Sixteen substitutions in a minibinder against a bacterial peroxiredoxin

The target is a peroxiredoxin from Bacteria, and the binder is a 66-residue minibinder.

Target sequence: MPTVGQPAPDFKLASTEGRDISLSEFKGKKNVVLAFYPLDFSPVCSVQIPEYDQNADAFEEVDTVVLGISRDSVFAHKAWQENLGMSKVALLADMKGEAASKYGVYLPDKGITGRAIFVVDKEGILRHAHVEEKLQDRRLAQEVIELVKSLG

Starting binder sequence: DEEEEEIEREIKRLKRELERLMKEPDPDKKEIISLYKQFAKIYFDYIDNPELQKLHNKFMEFSRKQ

Predicted complex (target, then binder):
Amino acid sequence: MPTVGQPAPDFKLASTEGRDISLSEFKGKKNVVLAFYPLDFSPVCSVQIPEYDQNADAFEEVDTVVLGISRDSVFAHKAWQENLGMSKVALLADMKGEAASKYGVYLPDKGITGRAIFVVDKEGILRHAHVEEKLQDRRLAQEVIELVKSLG
Amino acid sequence: DEEEEEIEREIKRLKRELERLMKEPDPDKKEIISLYKQFAKIYFDYIDNPELQKLHNKFMEFSRKQ
């Protein structure tokens, strides 16, 4: 797992925006919330990720972008967004689990990504790391918004 | 026992339906998503079942091609 206070591991992943997104593209521009989650369409994920999507304007007010990351393909991501009416949070397809492995949240015995929140500041430095012990638990969007506000 | 037998039947049904869709040259995207949603609904309750993990891998392979 990466160390708070050190550069956050970079990645480049296909996304629902129709382009690859790299973490490093936000350096000098935005704080980034990385919301790793296990599986599109699953019950807890279907509550967590839409909540973050509904709070996208509040994240923007603190100069922050939210990226949802799971092993699901862009095809599944887009269908999930349409199914739940999501439109603002980009979903990234970490199909090989490479980003999850760099962040220490890949569960190889289960073939999925754990649930975790990482906050990366505008200098690309990891400022917060929280991994859920129980996959049923989740961090509320408002809690993460307050955390990001405290950075600045 | 009865719950375990029921989940094994459900996994087998999902496998058969996915394999049918994988053989179609232009599978109905709504059917693919409906099947994936059914899979996702049971995944975490039975996450240690190796047949469910194999089914997950098939979904990943198929989804990469869409």
């Amino acid at each position: 797992m990466p160390t708070v206070g050190q550069p956050a591991p970079d990645f480049k992943l296909a996304s629902t925006e129709g382009r690859d997104i790299s973490l490093s593209e936000f350096k000098g521009k935005k704080n980034v919330v990385l919301a790793f989650y296990p599986l599109d369409f699953s019950p807890v994920c279907s509550v967590q990720i839409p909540e973050y999507d509904q709070n996208a304007d509040a994240f923007e007010e603190v100069d922050t972008v939210v990226l949802g990351i799971s092993r699901d393909s862009v095809f599944a991501h887009k269908a999930w967004q349409e199914n739940l009416g999501m439109s603002k949070v980009a979903l990234l397809a970490d199909m090989k689990g490479e980003a999850a492995s760099k962040y220490g949240v890949y569960l190889p015995d289960k073939g999925i990504t754990g649930r975790a929140i990482f906050v990366v500041d505008k200098e690309g430095i990891l400022r917060h790391a929280h991994v859920e012990e129980k996959l049923q638990d989740r961090r509320l969007a408002q809690e993460v918004i307050e955390l990001v506000k405290s950075l600045g | 026992d009865e719950e375990e037998e029921e989940i094994e039947r459900e996994i087998k049904r999902l496998k058969r339906e996915l394999e049918r869709l994988m053989k179609e040259p232009d599978p109905d995207k709504k059917e693919i998503i409906s099947l994936y949603k059914q899979f996702a609904k049971i995944y975490f309750d039975y996450i240690d079942n190796p047949e469910l993990q194999k089914l997950h891998n098939k979904f990943m392979e198929f989804s990469r091609k869409q």

Every structure and every verdict on binding here is computed; nothing has been measured.

Q: The first baseline is the starting binder. Its H56, on helix 3, only grazes the target's L39, G111 and I112. Is it true, as my colleague thinks, that the H56→Y design binds the target more poorly than the baseline?

A: Yes, your colleague's view matches the prediction: binding is weaker, and the baseline stays as it was. Y56 does gain contact with the target's L39 and I112. Around it, though, the binder's F39 loses L39, Y43 loses I112, and Q53 loses its hydrogen bond to the backbone of D109. The larger ring probably costs its neighbours more than it earns.

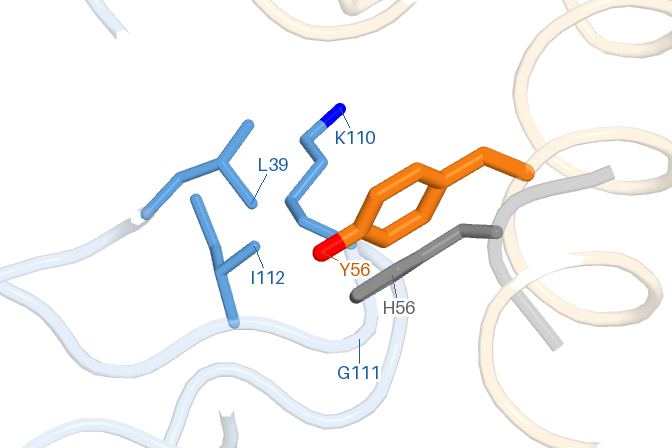
Close-up of H56→Y, with the old side chain in gray, the new one in orange and the target's L39, K110, G111 and I112 in blue. Only one of the repeated predictions is pictured each time, with dashes for its possible hydrogen bonds; a bond that most other predictions lack is treated as absent in the text.

Q: The binder's D48 sits in the loop between helices 2 and 3, where it forms a salt bridge with the target's K110. Is binding to the target enhanced by D48→Q?

A: No, it is predicted to be greatly diminished, and the baseline is kept. The model finds no placement of this design on the target that it trusts, so there are no new contacts to read. A likely factor is charge: glutamine is polar but neutral, and cannot pair with a lysine as aspartate does.

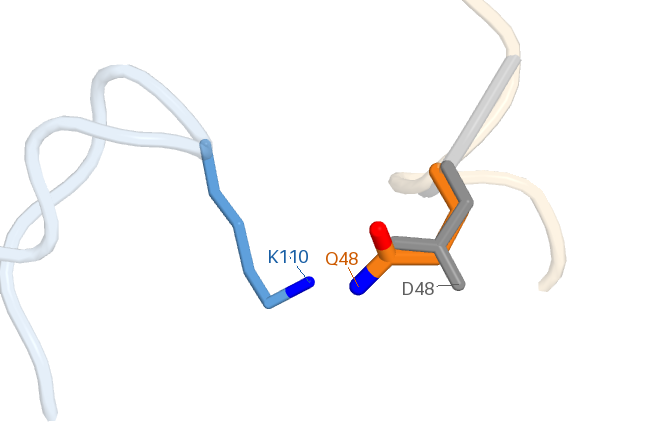
Close-up of D48→Q, with the variant laid onto the earlier design's pose and the target's K110 shown.

Q: At the same loop position, D48→V replaces the acid with a small greasy side chain. Is this design worse at binding than the baseline?

A: Yes, far worse by prediction, so D48 stays. V48 makes no lasting contact with the target, and the salt bridge to K110 is gone. Valine has neither charge nor polarity to offer a lysine, which probably explains much of the loss.

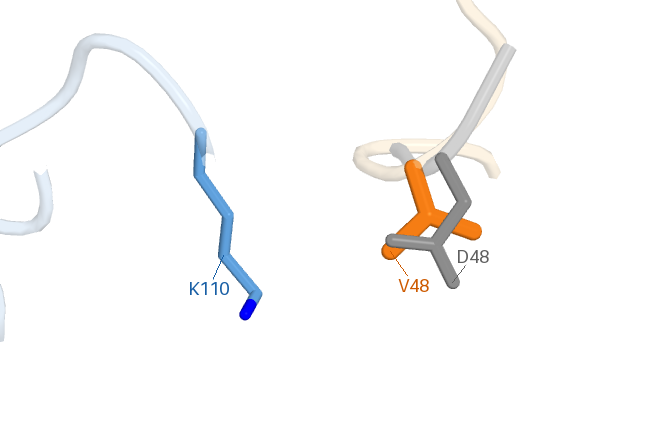
Close-up of D48→V, with the target's K110 shown.

Q: The binder's S63, on helix 3, lies near the target's S73 and F75 but touches them only lightly. Is the effect of S63→Y on affinity positive, negative or null?

A: Negative, and strongly so in the prediction; the baseline is unchanged. Y63 rests against the target's S73, F75 and A76, yet the binder's R64 loses M95 and ends up near R71, another positive charge, while Q66 loses F75. The likely trouble is bulk: a large ring where a small residue sat seems to disturb the residues beside it.

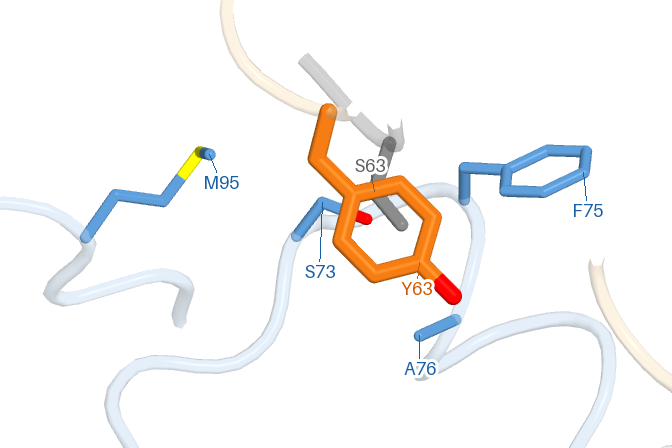
Close-up of S63→Y, with the target's S73, F75, A76 and M95 shown.

Q: Q66 is the binder's last residue, in the loop after helix 3, and it lies against the target's F75. Is binding gained or reduced with Q66→M?

A: Neither; predicted binding is about the same, and the baseline keeps Q66. M66 covers F75 just as the glutamine does. Elsewhere the binder's Q53 loses its hydrogen bond to the backbone of D109, and R64 trades M95 for a spot near R71. Methionine suits an aromatic neighbour, but here it probably just replaces one contact with a similar one.

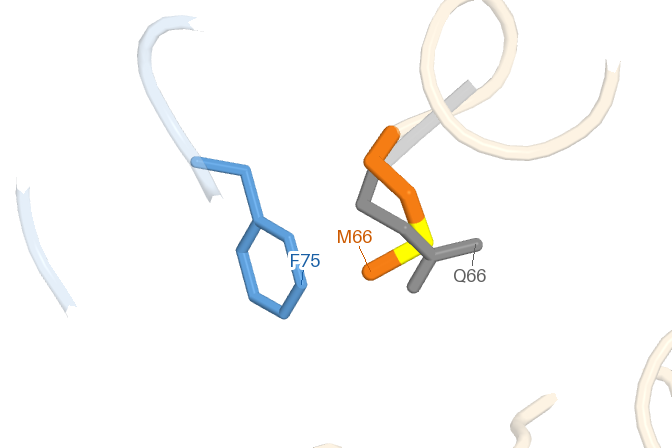
Close-up of Q66→M, with the target's F75 shown.

Q: The binder's P50, at the start of helix 3, has no steady contact with the target. Is it true, as my colleague thinks, that the P50→K design binds more poorly than the baseline?

A: No, it is predicted to bind better, and K50 is carried forward into the new baseline. The lysine has no steady contact with the target either, and no other contact changes. The contacts therefore don't explain the gain.

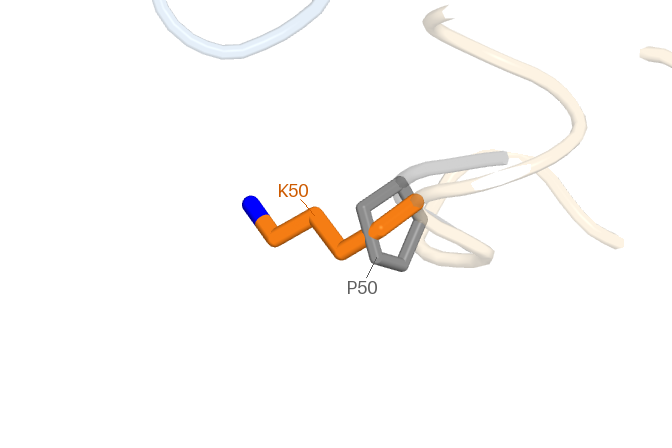
Close-up of P50→K, where no target residue is close enough to be drawn.

Q: Y36, in the middle of the binder's helix 2, touches the target's L39 and F41 and hydrogen-bonds to D72. Is binding enhanced by Y36→F, which removes only the hydroxyl?

A: Yes, enhanced, according to the prediction, and F36 joins K50 in the baseline. F36 gives up D72 and L39 but keeps F41 and adds F75 and A76. Nearby, the binder's K29 leaves F75 and forms a salt bridge with the target's E82. A plausible reason is that a ring without a polar group is better suited to this greasy patch, enough to repay the lost hydrogen bond.

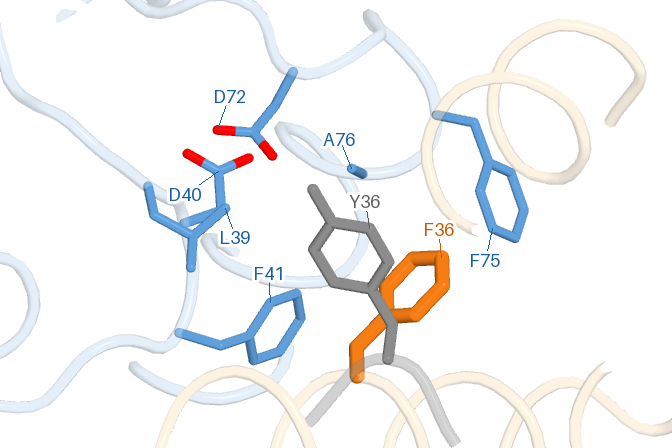
Close-up of Y36→F, with the target's L39, D40, F41, D72, F75 and A76 shown.

Q: Q53, on the binder's helix 3, hydrogen-bonds to the backbone of the target's D109 and lies against K110. Is the Q53→Y design worse at binding than the baseline?

A: No, it's better by prediction, and Y53 is carried forward with K50 and F36. Y53 hydrogen-bonds to the backbone of P108 instead and spreads over D109, K110 and G111, although the binder's I47 loses I112. Tyrosine is larger than glutamine and still polar, so it can probably cover more of this loop while keeping a hydrogen bond.

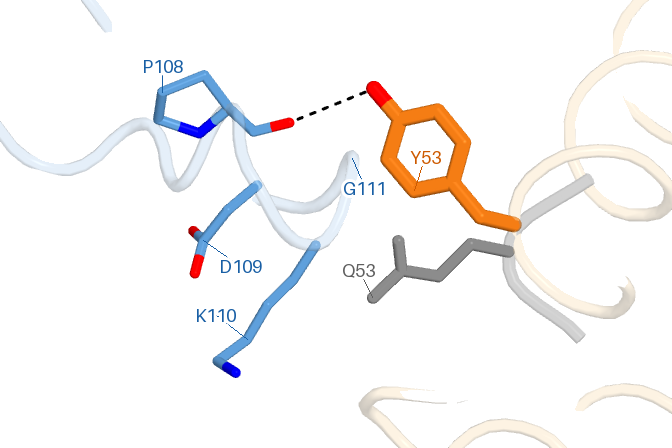
Close-up of Q53→Y, with the target's P108, D109, K110 and G111 shown.

Q: In the current baseline, the binder's S63 hydrogen-bonds to the target's S73. Is the effect of S63→A on affinity positive, negative or null?

A: Negative in the prediction, so S63 stays. A63 only brushes S73 and M95, and the hydrogen bond is lost. The binder's K29 also loses its salt bridge with E82. Alanine is about as small as serine but has no polar group, so the missing hydrogen bond is a reasonable suspect.

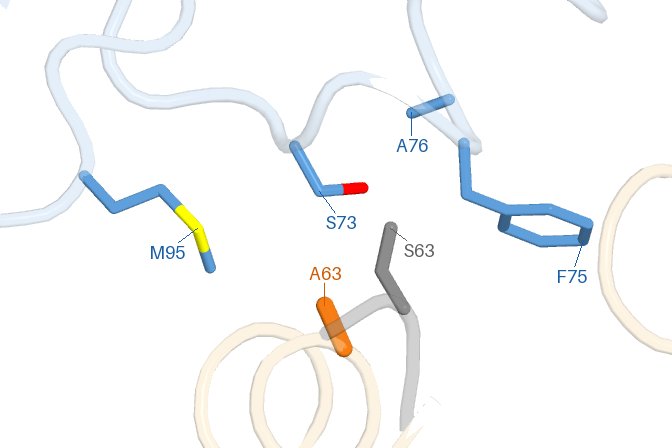
Close-up of S63→A, with the target's S73, F75, A76 and M95 shown.

Q: A40, on the binder's helix 2, nestles against the target's L39, F41 and S42. Is binding gained or reduced with A40→S?

A: Reduced, the prediction says, and the baseline keeps A40. S40 holds all three contacts and even adds a hydrogen bond to the backbone of D40, while the binder's I33 loses N83. Perhaps a polar hydroxyl is poorly placed so close to L39 and F41, and the extra bond doesn't make up for it.

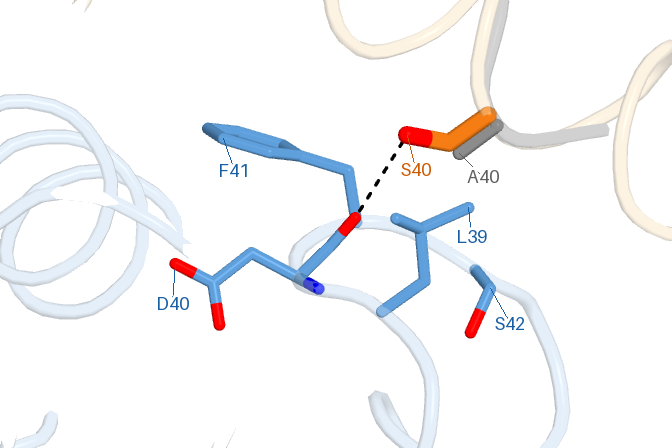
Close-up of A40→S, with the target's L39, D40, F41 and S42 shown.

Q: K37, also on the binder's helix 2, lies along the target's F41. Is it true, as my colleague thinks, that the K37→S design binds more poorly than the baseline?

A: No, predicted binding is comparable, and the baseline stays as it was. The short S37 scarcely reaches F41, and the binder's F36 loses its contact with F75. The lysine's hold on F41 is probably worth little.

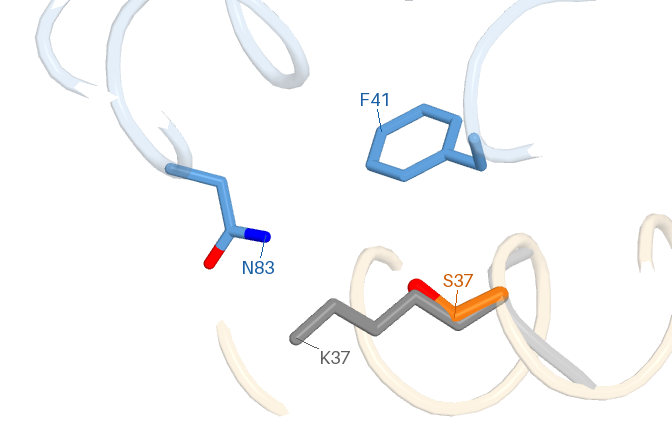
Close-up of K37→S, with the target's F41 and N83 shown.

Q: The binder's F36 now touches the target's F41, F75 and A76. Is binding enhanced by F36→Y, which puts back the starting tyrosine?

A: No, it is predicted to be diminished, so F36 stays. Y36 regains the hydrogen bond to D72 but keeps only F41 of the three contacts, and the binder's K29 loses its salt bridge with E82. This mirrors the earlier swap, and again the added polarity seems to cost more than the hydrogen bond returns.

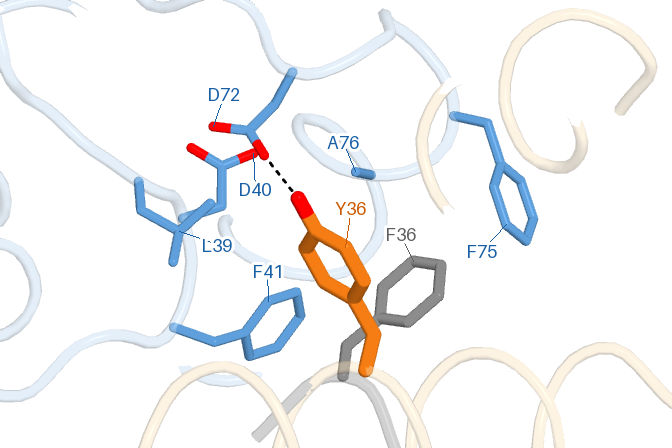
Close-up of F36→Y, with the target's L39, D40, F41, D72, F75 and A76 shown.

Q: I47, in the binder's loop after helix 2, rests on the target's K110. Is the I47→L design worse at binding than the baseline?

A: No, they're comparable by prediction, and I47 is kept. L47 touches K110 and also I112, while the binder's F44 loses L39. The two side chains match in size and greasiness, so a near-tie is unsurprising.

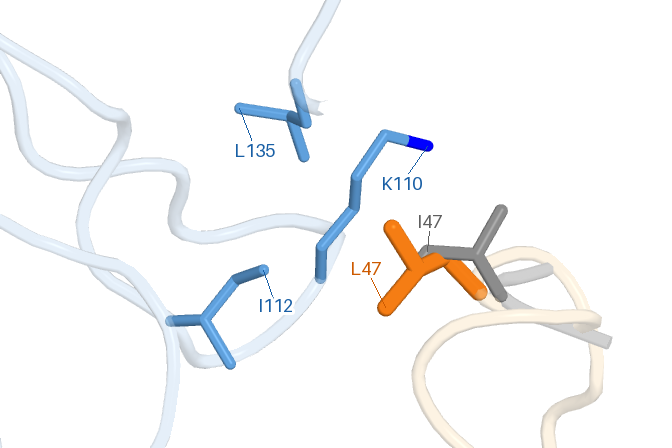
Close-up of I47→L, with the target's K110, I112 and L135 shown.

Q: Back at the binder's S63, with its hydrogen bond to the target's S73, is the effect of S63→Q on affinity positive, negative or null?

A: Negative, on the prediction, and the baseline is unchanged. Q63 hydrogen-bonds to both the side chain and the backbone of S73, yet the binder's R64 leaves M95 for the neighbourhood of R71, and K29 loses A79. Hydrogen bonding alone is evidently not enough here; the longer side chain may crowd its surroundings.

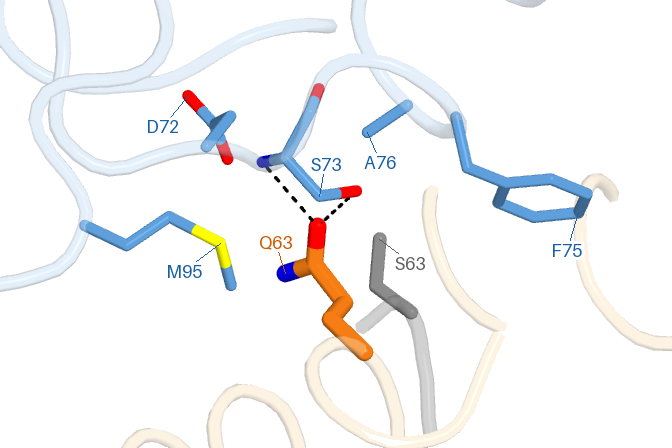
Close-up of S63→Q, with the target's D72, S73, F75, A76 and M95 shown.

Q: The binder's A40 still sits against the target's L39, F41 and S42. Is binding gained or reduced with A40→M?

A: Reduced, and by a wide margin in the prediction; A40 stays. M40 keeps L39 and F41 but loses S42, while the binder's K29 loses A79 and I33 loses N83. Methionine is greasy enough for this spot, so its size is the likelier problem.

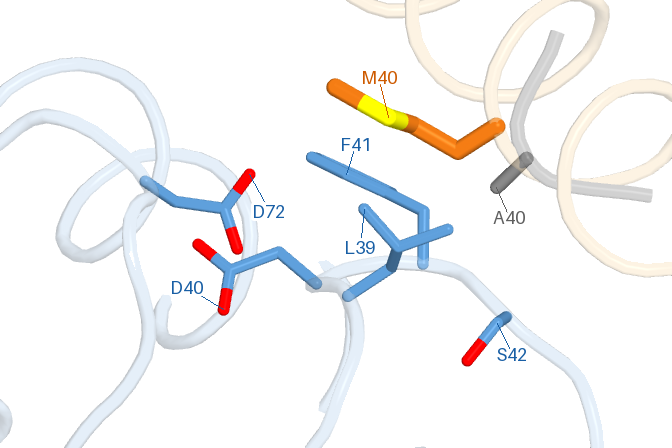
Close-up of A40→M, with the target's L39, D40, F41, S42 and D72 shown.

Q: What if the binder's F36, which covers the target's F41, F75 and A76, loses its side chain altogether? Is it true, as my colleague thinks, that the F36→G design binds more poorly than the baseline?

A: Yes, your colleague and the prediction agree: it is far worse, and F36 stays. G36 has no steady contact with the target, and the binder's K29 loses its salt bridge with E82. With no side chain, glycine leaves the greasy patch uncovered, which probably accounts for much of the drop.

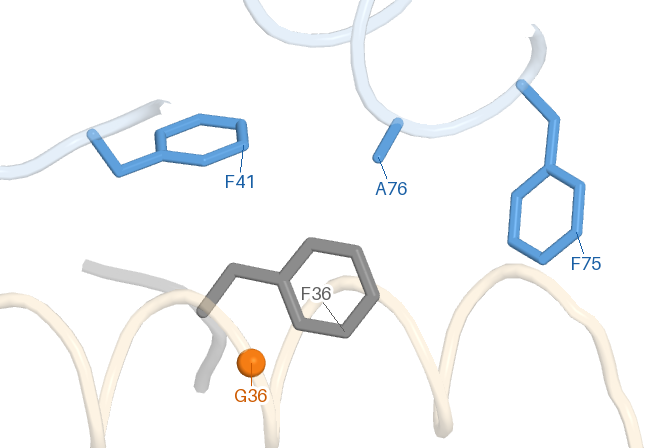
Close-up of F36→G, with the target's F41, F75 and A76 shown.

The best design is therefore the start with P50→K, Y36→F and Q53→Y, and it is predicted to bind far better than the start.

Final binder sequence: DEEEEEIEREIKRLKRELERLMKEPDPDKKEIISLFKQFAKIYFDYIDNKELYKLHNKFMEFSRKQ

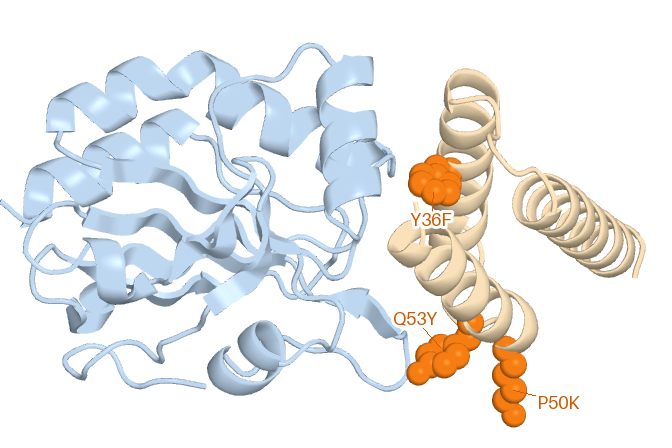
The whole final complex, with the target in pale blue, the binder in pale orange and the side chains that differ from the start as orange spheres.

What does this target want from a binder? The predictions favor a flat, greasy ring at binder position 36, over the target's F41, F75 and A76: phenylalanine beats tyrosine in both directions, and glycine fares far worse. Position 40, facing L39, F41 and S42, favors a small nonpolar residue; serine is worse and methionine much worse. Position 48 favors an acid to pair with K110, since neither a neutral polar residue nor a greasy one replaces it.

Position 53 favors a tyrosine that spreads over the loop from P108 to G111 and hydrogen-bonds to its backbone. Position 63 favors serine, small and able to hydrogen-bond to S73; alanine, glutamine and tyrosine all do worse. At position 56, adding a bulky ring is a step to avoid.

Positions 37, 47 and 66 tolerate the one change tried at each. Lysine at position 50 is favored for reasons the contacts don't show. Above all, a new contact is no guarantee of a gain: several designs add one and are still predicted to bind worse, often as neighbouring residues lose theirs.